Biochemist: What surface does this nanobody cover? Its target is a RelE/StbE family mRNA interferase toxin, from a type II toxin-antitoxin system of Nitrososphaerota.

Target sequence: MEKYRIQVARRFEKDFRTLDWEMKRRADSIIRRLEAEPFIGKPLRGELKGKRSLRIGNYRIIYVIDEKNRIITLLTIRPRRTAYR

Starting nanobody: QVQLQESGGGLVQAGGSLRLSCAASGNIFSNTLMGWYRQAPGKEREFVAGILLTITFYADSVKGRFTISRDNAKNTVYLQMNSLKPEDTAVYYCAASKDADDSDYWGQGTQVTVSS

The predicted pose of the binder on its target:
Amino acid sequence: MEKYRIQVARRFEKDFRTLDWEMKRRADSIIRRLEAEPFIGKPLRGELKGKRSLRIGNYRIIYVIDEKNRIITLLTIRPRRTAYR
Amino acid sequence: QVQLQESGGGLVQAGGSLRLSCAASGNIFSNTLMGWYRQAPGKEREFVAGILLTITFYADSVKGRFTISRDNAKNTVYLQMNSLKPEDTAVYYCAASKDADDSDYWGQGTQVTVSS
């Protein structure tokens, strides 16, 4: 199966720039994995239904898959558990 | 194995411009985190600029003057350096990230000298 093409949303770019170097390297590693394994992230529910989440340390990447066009869009990087604060 | 080859260094007057190239060979993915570092004599190597996919980011000292870009078809990363200052004088190194637990790949460096 052909690899998926990665696109990045503007919010993701802003979030990525704020990561320290080690987290940038980890994100890079995970993004490379997503090209071959688009579905490894946890499916989300509720208002985020249709999106997926992938953990990287104390952060998570939120992304969506367009299977028809084989495109993954990286939406945002969020700290884990900051939704309650 | 991955090899990185820098080119484009040289002597330029302050206020001038140079464009560095870093050609990669081997198994470099188009989404590999790549960047430029520099080291002046007697100083530690410092980060200059990086690129991942379409995302670019810079050290504060070069923001607005330097631009990193990538040509995936040529497997090459560029550093456009404008408004050069004598303090930009250094050996510039290209780097490409491996997996998070491995050492990065590094080029041999290219000398940039900015005369006042």
């Amino acid at each position: 199966m052909e690899k998926y093409r990665i696109q990045v949303a503007r919010r993701f770019e802003k979030d990525f720039r704020t990561l320290d170097w080690e987290m940038k390297r980890r994100a890079d590693s995970i993004i490379r994995r997503l090209e071959a394994e688009p579905f490894i992230g946890k499916p989300l529910r509720g208002e985020l239904k249709g999106k997926r989440s992938l953990r990287i340390g104390n952060y998570r990447i939120i992304y969506v898959i367009d299977e028809k066009n084989r495109i993954i869009t990286l939406l945002t990087i969020r700290p884990r558990r900051t939704a309650y604060r | 194995q991955v090899q990185l080859q820098e080119s484009g260094g040289g002597l330029v007057q302050a206020g001038g411009s140079l464009r560095l190239s870093c050609a990669a060979s081997g198994n470099i993915f188009s989404n590999t985190l790549m960047g430029w570092y520099r080291q002046a004599p007697g100083k530690e190597r410092e980060f200059v600029a990086g690129i991942l996919l379409t995302i670019t980011f810079y050290a504060d000292s070069v923001k607005g003057r330097f631009t990193i870009s990538r040509d995936n078809a040529k497997n090459t990363v560029y550093l456009q350096m404008n408004s050069l200052k004598p303090e930009d004088t250094a050996v510039y190194y290209c780097a490409a990230s491996k997996d998070a637990d491995d050492s990065d790949y590094w080029g041999q460096g290219t000398q940039v000298t900015v005369s006042s």

Structural biologist: A mostly helical face, with hydrophobic residues such as F12, F16 and W21 among charged ones, including R25, D28, R32 and E35. Numbering is sequential along each chain, rather than an antibody scheme. All structures and binding effects here are computed, with no experimental measurements behind them.

Biochemist: Is L33Y+D104L predicted to weaken or strengthen the nanobody's grip?

Structural biologist: Weaken it. Binder L33, in CDR1, lies against target W21, K24, R25 and D28, with a backbone hydrogen bond to D28, while Y33 only grazes R17. In CDR3, D104 forms a salt bridge with target R25 that leucine cannot replace. The pose shifts and hydrogen bonds elsewhere disappear. Either substitution could be responsible, and the starting design stays the parent, the design to beat.

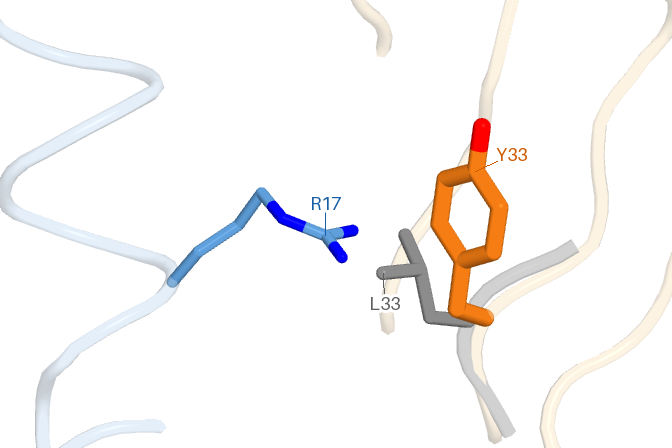
L33Y near target R17, with the old binder laid onto the new pose; close-ups show the old side chain gray, the new one orange and target residues blue. Here and below, any dashes link polar atoms that lie close in one sampled model; the text goes by what most predictions agree on, which may be fewer bonds.

Biochemist: In the model, does L53Y+S97Y tighten or loosen the complex?

Structural biologist: It tightens it. In CDR2, L53 touches only target I6. Y53 keeps that contact, reaches I31 and R32, and hydrogen-bonds to R32 and E35. In CDR3, S97 skims the target, whereas Y97 rests against W21 and R25. Binder T32 gains a hydrogen bond to target D28, though some contacts go, including binder N31's bond to E35. Tyrosine's broad ring and polar tip plausibly suit this mixed surface, but I cannot divide the credit. This candidate becomes the parent.

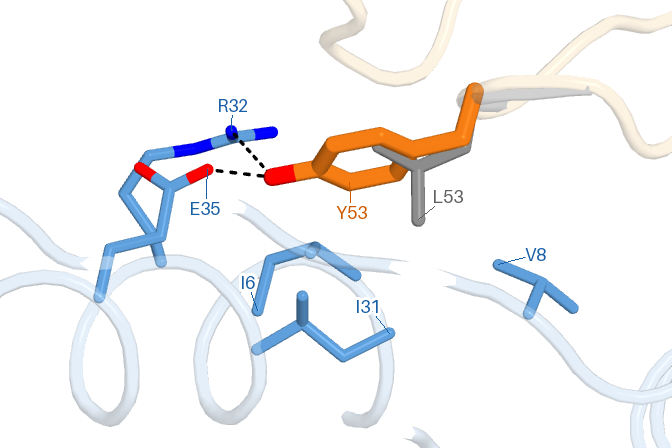
L53Y with target I6, V8, I31, R32 and E35.

Biochemist: For I55T+Y97H, is predicted binding stronger or weaker?

Structural biologist: Much weaker, with no reliable placement of the nanobody. In the parent, CDR2's I55 nestles among target V8, F12, E13 and F16, and Y97 covers W21 and R25. Both replacements are smaller and more polar, so lost hydrophobic packing is a reasonable guess, at either site or both.

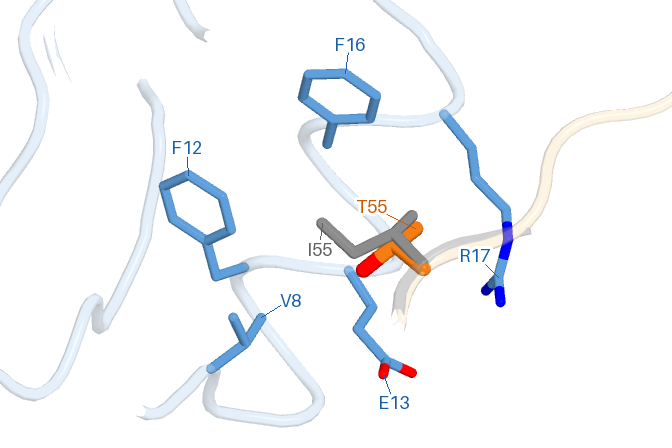
I55T with target V8, F12, E13, F16 and R17, the variant laid onto the parent's pose.

Biochemist: What is the computed verdict on I55L: help, hindrance or neither?

Structural biologist: A severe hindrance, again leaving the pose uncertain. Leucine matches isoleucine in size and hydrophobicity but branches farther from the backbone. I infer that the patch around target F12 and F16 needs isoleucine's shape as well as its nonpolar character. Threonine shares the branch point but is shorter and polar.

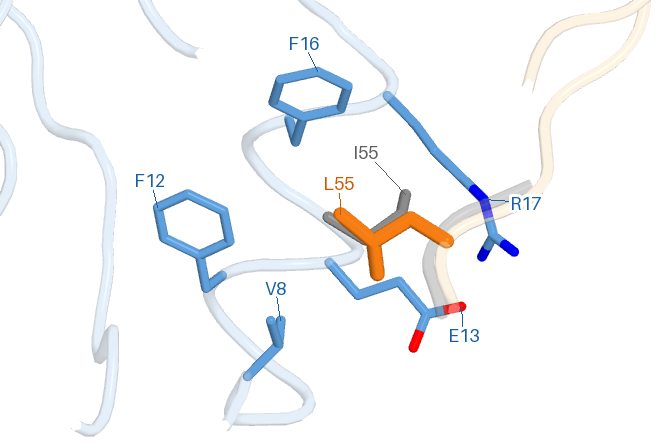
I55L with target V8, F12, E13, F16 and R17.

Biochemist: What does D99S do to the predicted grip?

Structural biologist: Strengthens it. In this parent, CDR3's D99 only brushes target R25 and S29, and S99 brushes just S29. Binder Y53 gains packing against E35. Those small changes explain little, though shedding a charge that has no firm partner may help. D99S is carried forward.

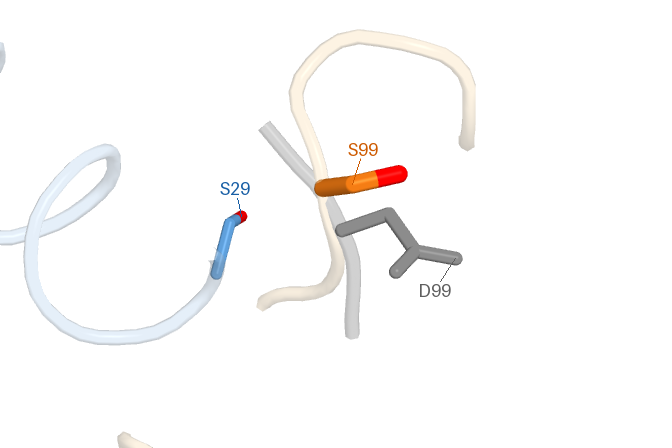
D99S with target S29.

Biochemist: Does L52H tighten or loosen the modelled complex?

Structural biologist: It loosens it. Leucine and histidine at this CDR2 position both contact target F16 and D28. Histidine adds a hydrogen bond to D28, but neighbouring Y53 loses its bond to target R32. A polar ring beside F16 may cost more in shed water than the new bond repays. The parent keeps L52.

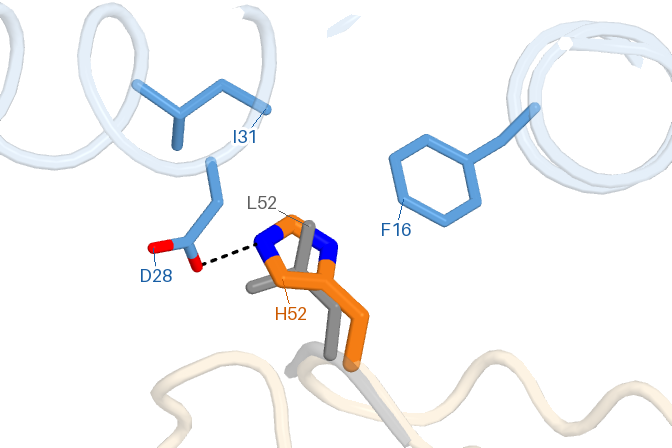
L52H with target F16, D28 and I31.

Biochemist: Is T32S expected to bind more strongly or more weakly?

Structural biologist: About equally. T32, in CDR1, hydrogen-bonds to target D28, while serine makes only glancing contact with D28 and R32. Binder A100 gains a backbone hydrogen bond to target S29, and Y53 loses its packing against E35. The changes may offset each other, or the threonine's bond may be worth little. The parent stands.

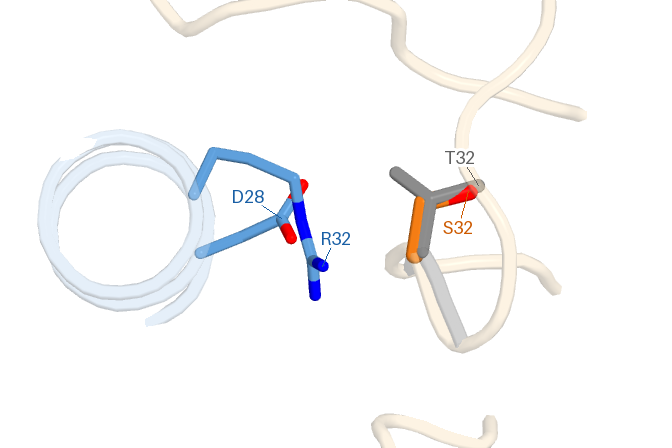
T32S with target D28 and R32.

Biochemist: Do the predictions make F57Y+Y97H a help or a hindrance?

Structural biologist: A major hindrance, and no trustworthy pose emerges. The parent's F57, in CDR2, sits among target F16, R17, W21 and K24, where an added hydroxyl might be hard to accommodate. But Y97H also alters the ring lying against W21 and R25, and it appeared in an earlier failure, so I cannot single out F57Y.

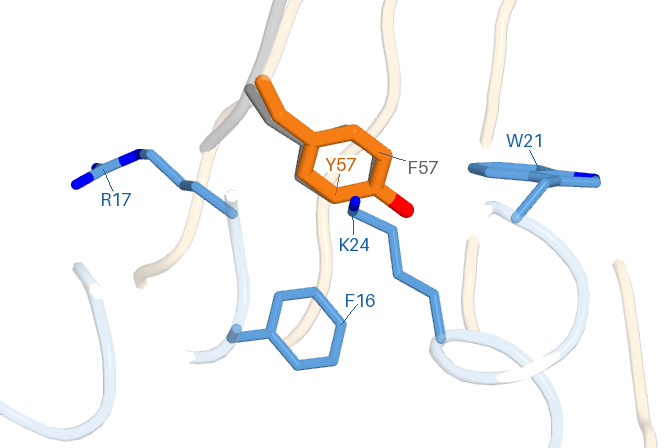
F57Y with target F16, R17, W21 and K24.

Biochemist: Does F57V weaken or strengthen the computed grip?

Structural biologist: Weakens it drastically, and the model cannot settle on a binding position. Here the substitution stands alone. Valine is hydrophobic, but probably too short to span target F16 and W21 and the long stems of R17 and K24 as the phenyl ring does.

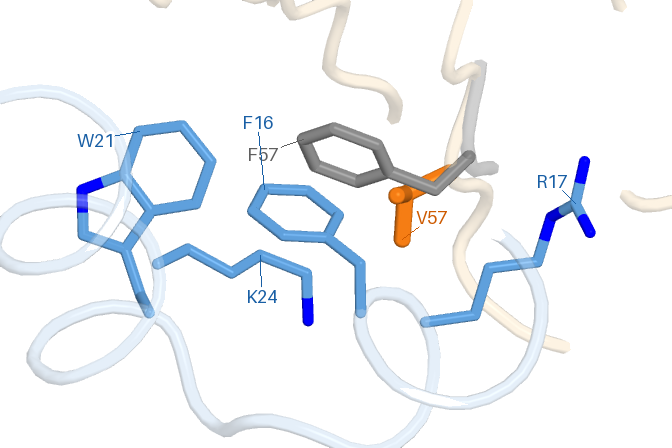
F57V with target F16, R17, W21 and K24.

Biochemist: With F57L+D104E, is the modelled complex tighter or looser?

Structural biologist: Far looser, with no dependable pose. Leucine lacks the flat ring that fits between target F16 and W21. Glutamate keeps D104's charge, but its extra length could disturb the salt bridge to R25. The valine result makes me suspect position 57, although this pair cannot establish that. Neither substitution is kept.

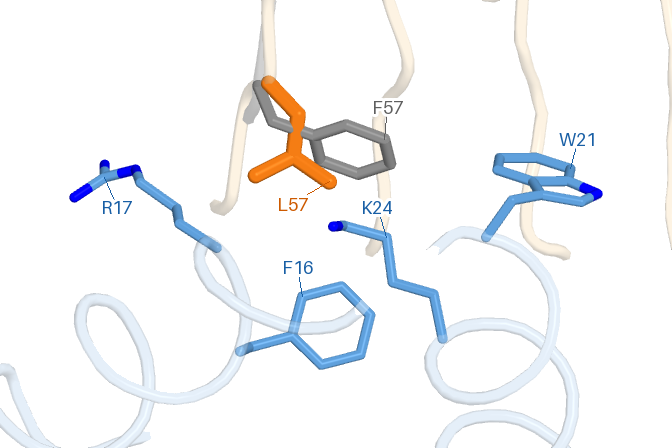
F57L with target F16, R17, W21 and K24.

Biochemist: Stronger or weaker predicted binding for L52F+S103K?

Structural biologist: Stronger. F52 keeps leucine's contacts with target F16 and D28 and extends to I31. Position 103, in CDR3, makes no lasting contact as serine or lysine. A larger nonpolar side chain filling space at 52 is the likelier explanation, and fits the poorer result with polar histidine, but an indirect effect of the lysine remains possible. Both enter the new parent.

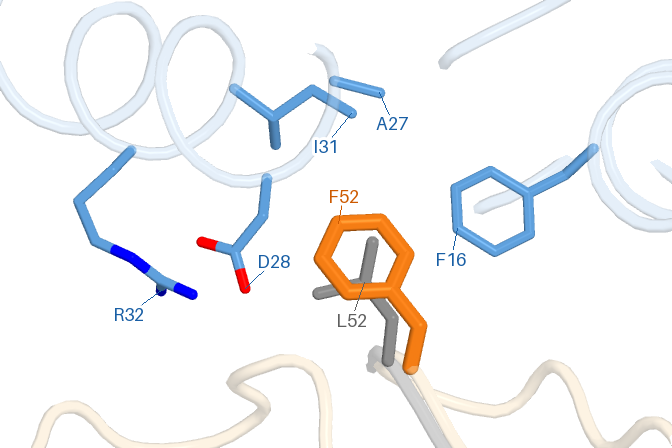
L52F with target F16, A27, D28, I31 and R32.

Biochemist: And the model's verdict on T32A+D101T?

Structural biologist: A hindrance. Alanine cannot make T32's hydrogen bond to target D28, and only skims D28 and R32. CDR3 position 101 has no persistent contact before or after. Binder Y97 gains contact with W21 but loses the packing on D28 and hydrogen bond to S29 that it has in this parent. That could reflect a rearranged CDR3, though either substitution might cause it. The parent is retained.

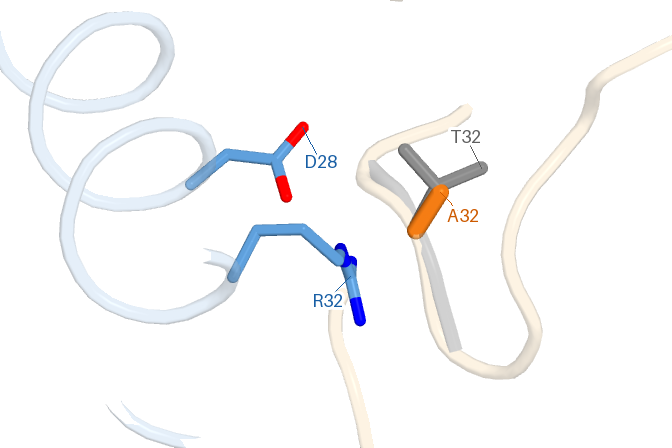
T32A with target D28 and R32.

Biochemist: How does F29L+S30A affect the expected grip?

Structural biologist: It is essentially unchanged. In CDR1, leucine leans against target R32 as F29 does, and position 30 keeps its hydrogen bond to R32. That bond comes from the backbone, so alanine can supply it too. The pair is not adopted.

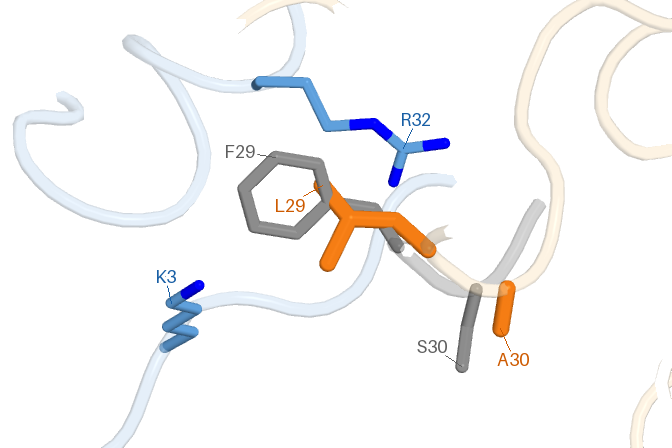
F29L+S30A with target K3 and R32.

Biochemist: Does S30A+D102E tighten or loosen the predicted complex?

Structural biologist: It loosens it. This time A30 loses the backbone bond and only grazes target R32. In CDR3, E102 gains a backbone hydrogen bond to R25, where D102 has no regular contact. Meanwhile binder F57 loses contact with target R17, and S99 with S29. The new bond apparently fails to offset those losses, so the parent stays.

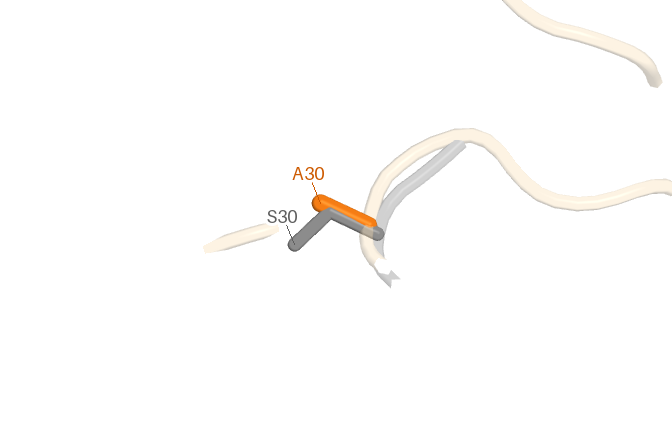
S30A, with no target residue close enough to be drawn.

Biochemist: Is T32A alone stronger or weaker in the model?

Structural biologist: Neither, about equal. The hydrogen bond to target D28 again gives way to light contact with D28 and R32, while binder I55 picks up R17. As with serine, the bond seems dispensable. That points to D101T, or the combination, in the earlier loss with T32A+D101T.

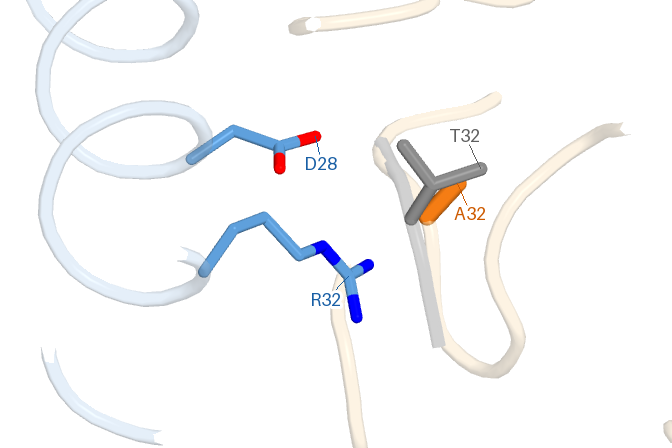
T32A with target D28 and R32.

Biochemist: Is T32A+A100S a predicted help or hindrance?

Structural biologist: Neither, really. A32 gives up the same bond to D28, and binder N31 gains a backbone hydrogen bond to target R32. CDR3 position 100 has no stable contact as alanine or serine, so the added hydroxyl appears to find no partner on the target. The parent remains.

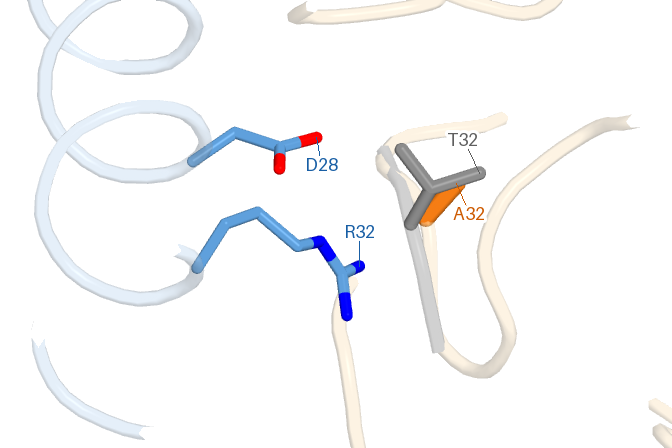
T32A, from T32A+A100S, with target D28 and R32.

Biochemist: Does S30A by itself weaken or strengthen the modelled grip?

Structural biologist: Neither, it is about the same. The backbone hydrogen bond to target R32 survives, suggesting that the serine hydroxyl adds little. The loss with S30A+D102E therefore probably involves D102E, alone or in combination.

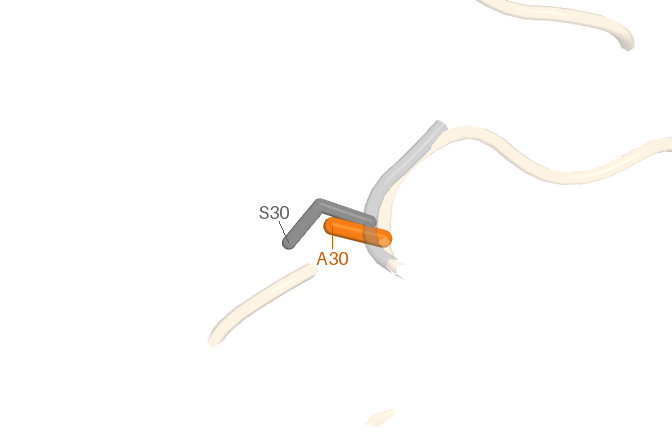
S30A alone, with no target residue near enough to show.

Biochemist: Which design comes out best overall?

Structural biologist: The one carrying L52F+L53Y+S97Y+D99S+S103K. It is predicted to bind far better than the start, with a confidently modelled interface.

Final nanobody: QVQLQESGGGLVQAGGSLRLSCAASGNIFSNTLMGWYRQAPGKEREFVAGIFYTITFYADSVKGRFTISRDNAKNTVYLQMNSLKPEDTAVYYCAAYKSADDKDYWGQGTQVTVSS

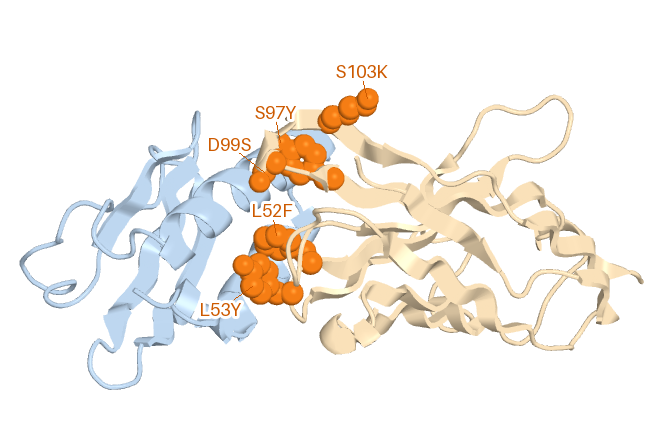
The whole final complex, with the target pale blue, the binder pale orange and side chains that differ from the start as orange spheres.

Biochemist: So what does this target want from a binder?

Structural biologist: The predictions favor a closely fitted hydrophobic CDR2: isoleucine at 55 against target V8, F12 and F16, and phenylalanine at 57 between F16 and W21. They also favor phenylalanine at 52 reaching I31, tyrosine at 53 bonding to R32 and E35, and tyrosine at 97 lying along R25 and D28, although each arrived with another substitution. Serine is preferred to aspartate at 99. L33 against the helix and D104 paired with R25 look worth keeping, though neither was changed alone.

Binder positions 30 and 32 tolerate the small replacements tried, and 29 accepts leucine alongside S30A. The predictions argue against reshaping I55, shrinking F57 or putting histidine at 52, and more tentatively against Y97H, D101T and D102E. On this surface, they favor preserving the hydrophobic fit over adding a hydrogen bond that disturbs neighbouring contacts.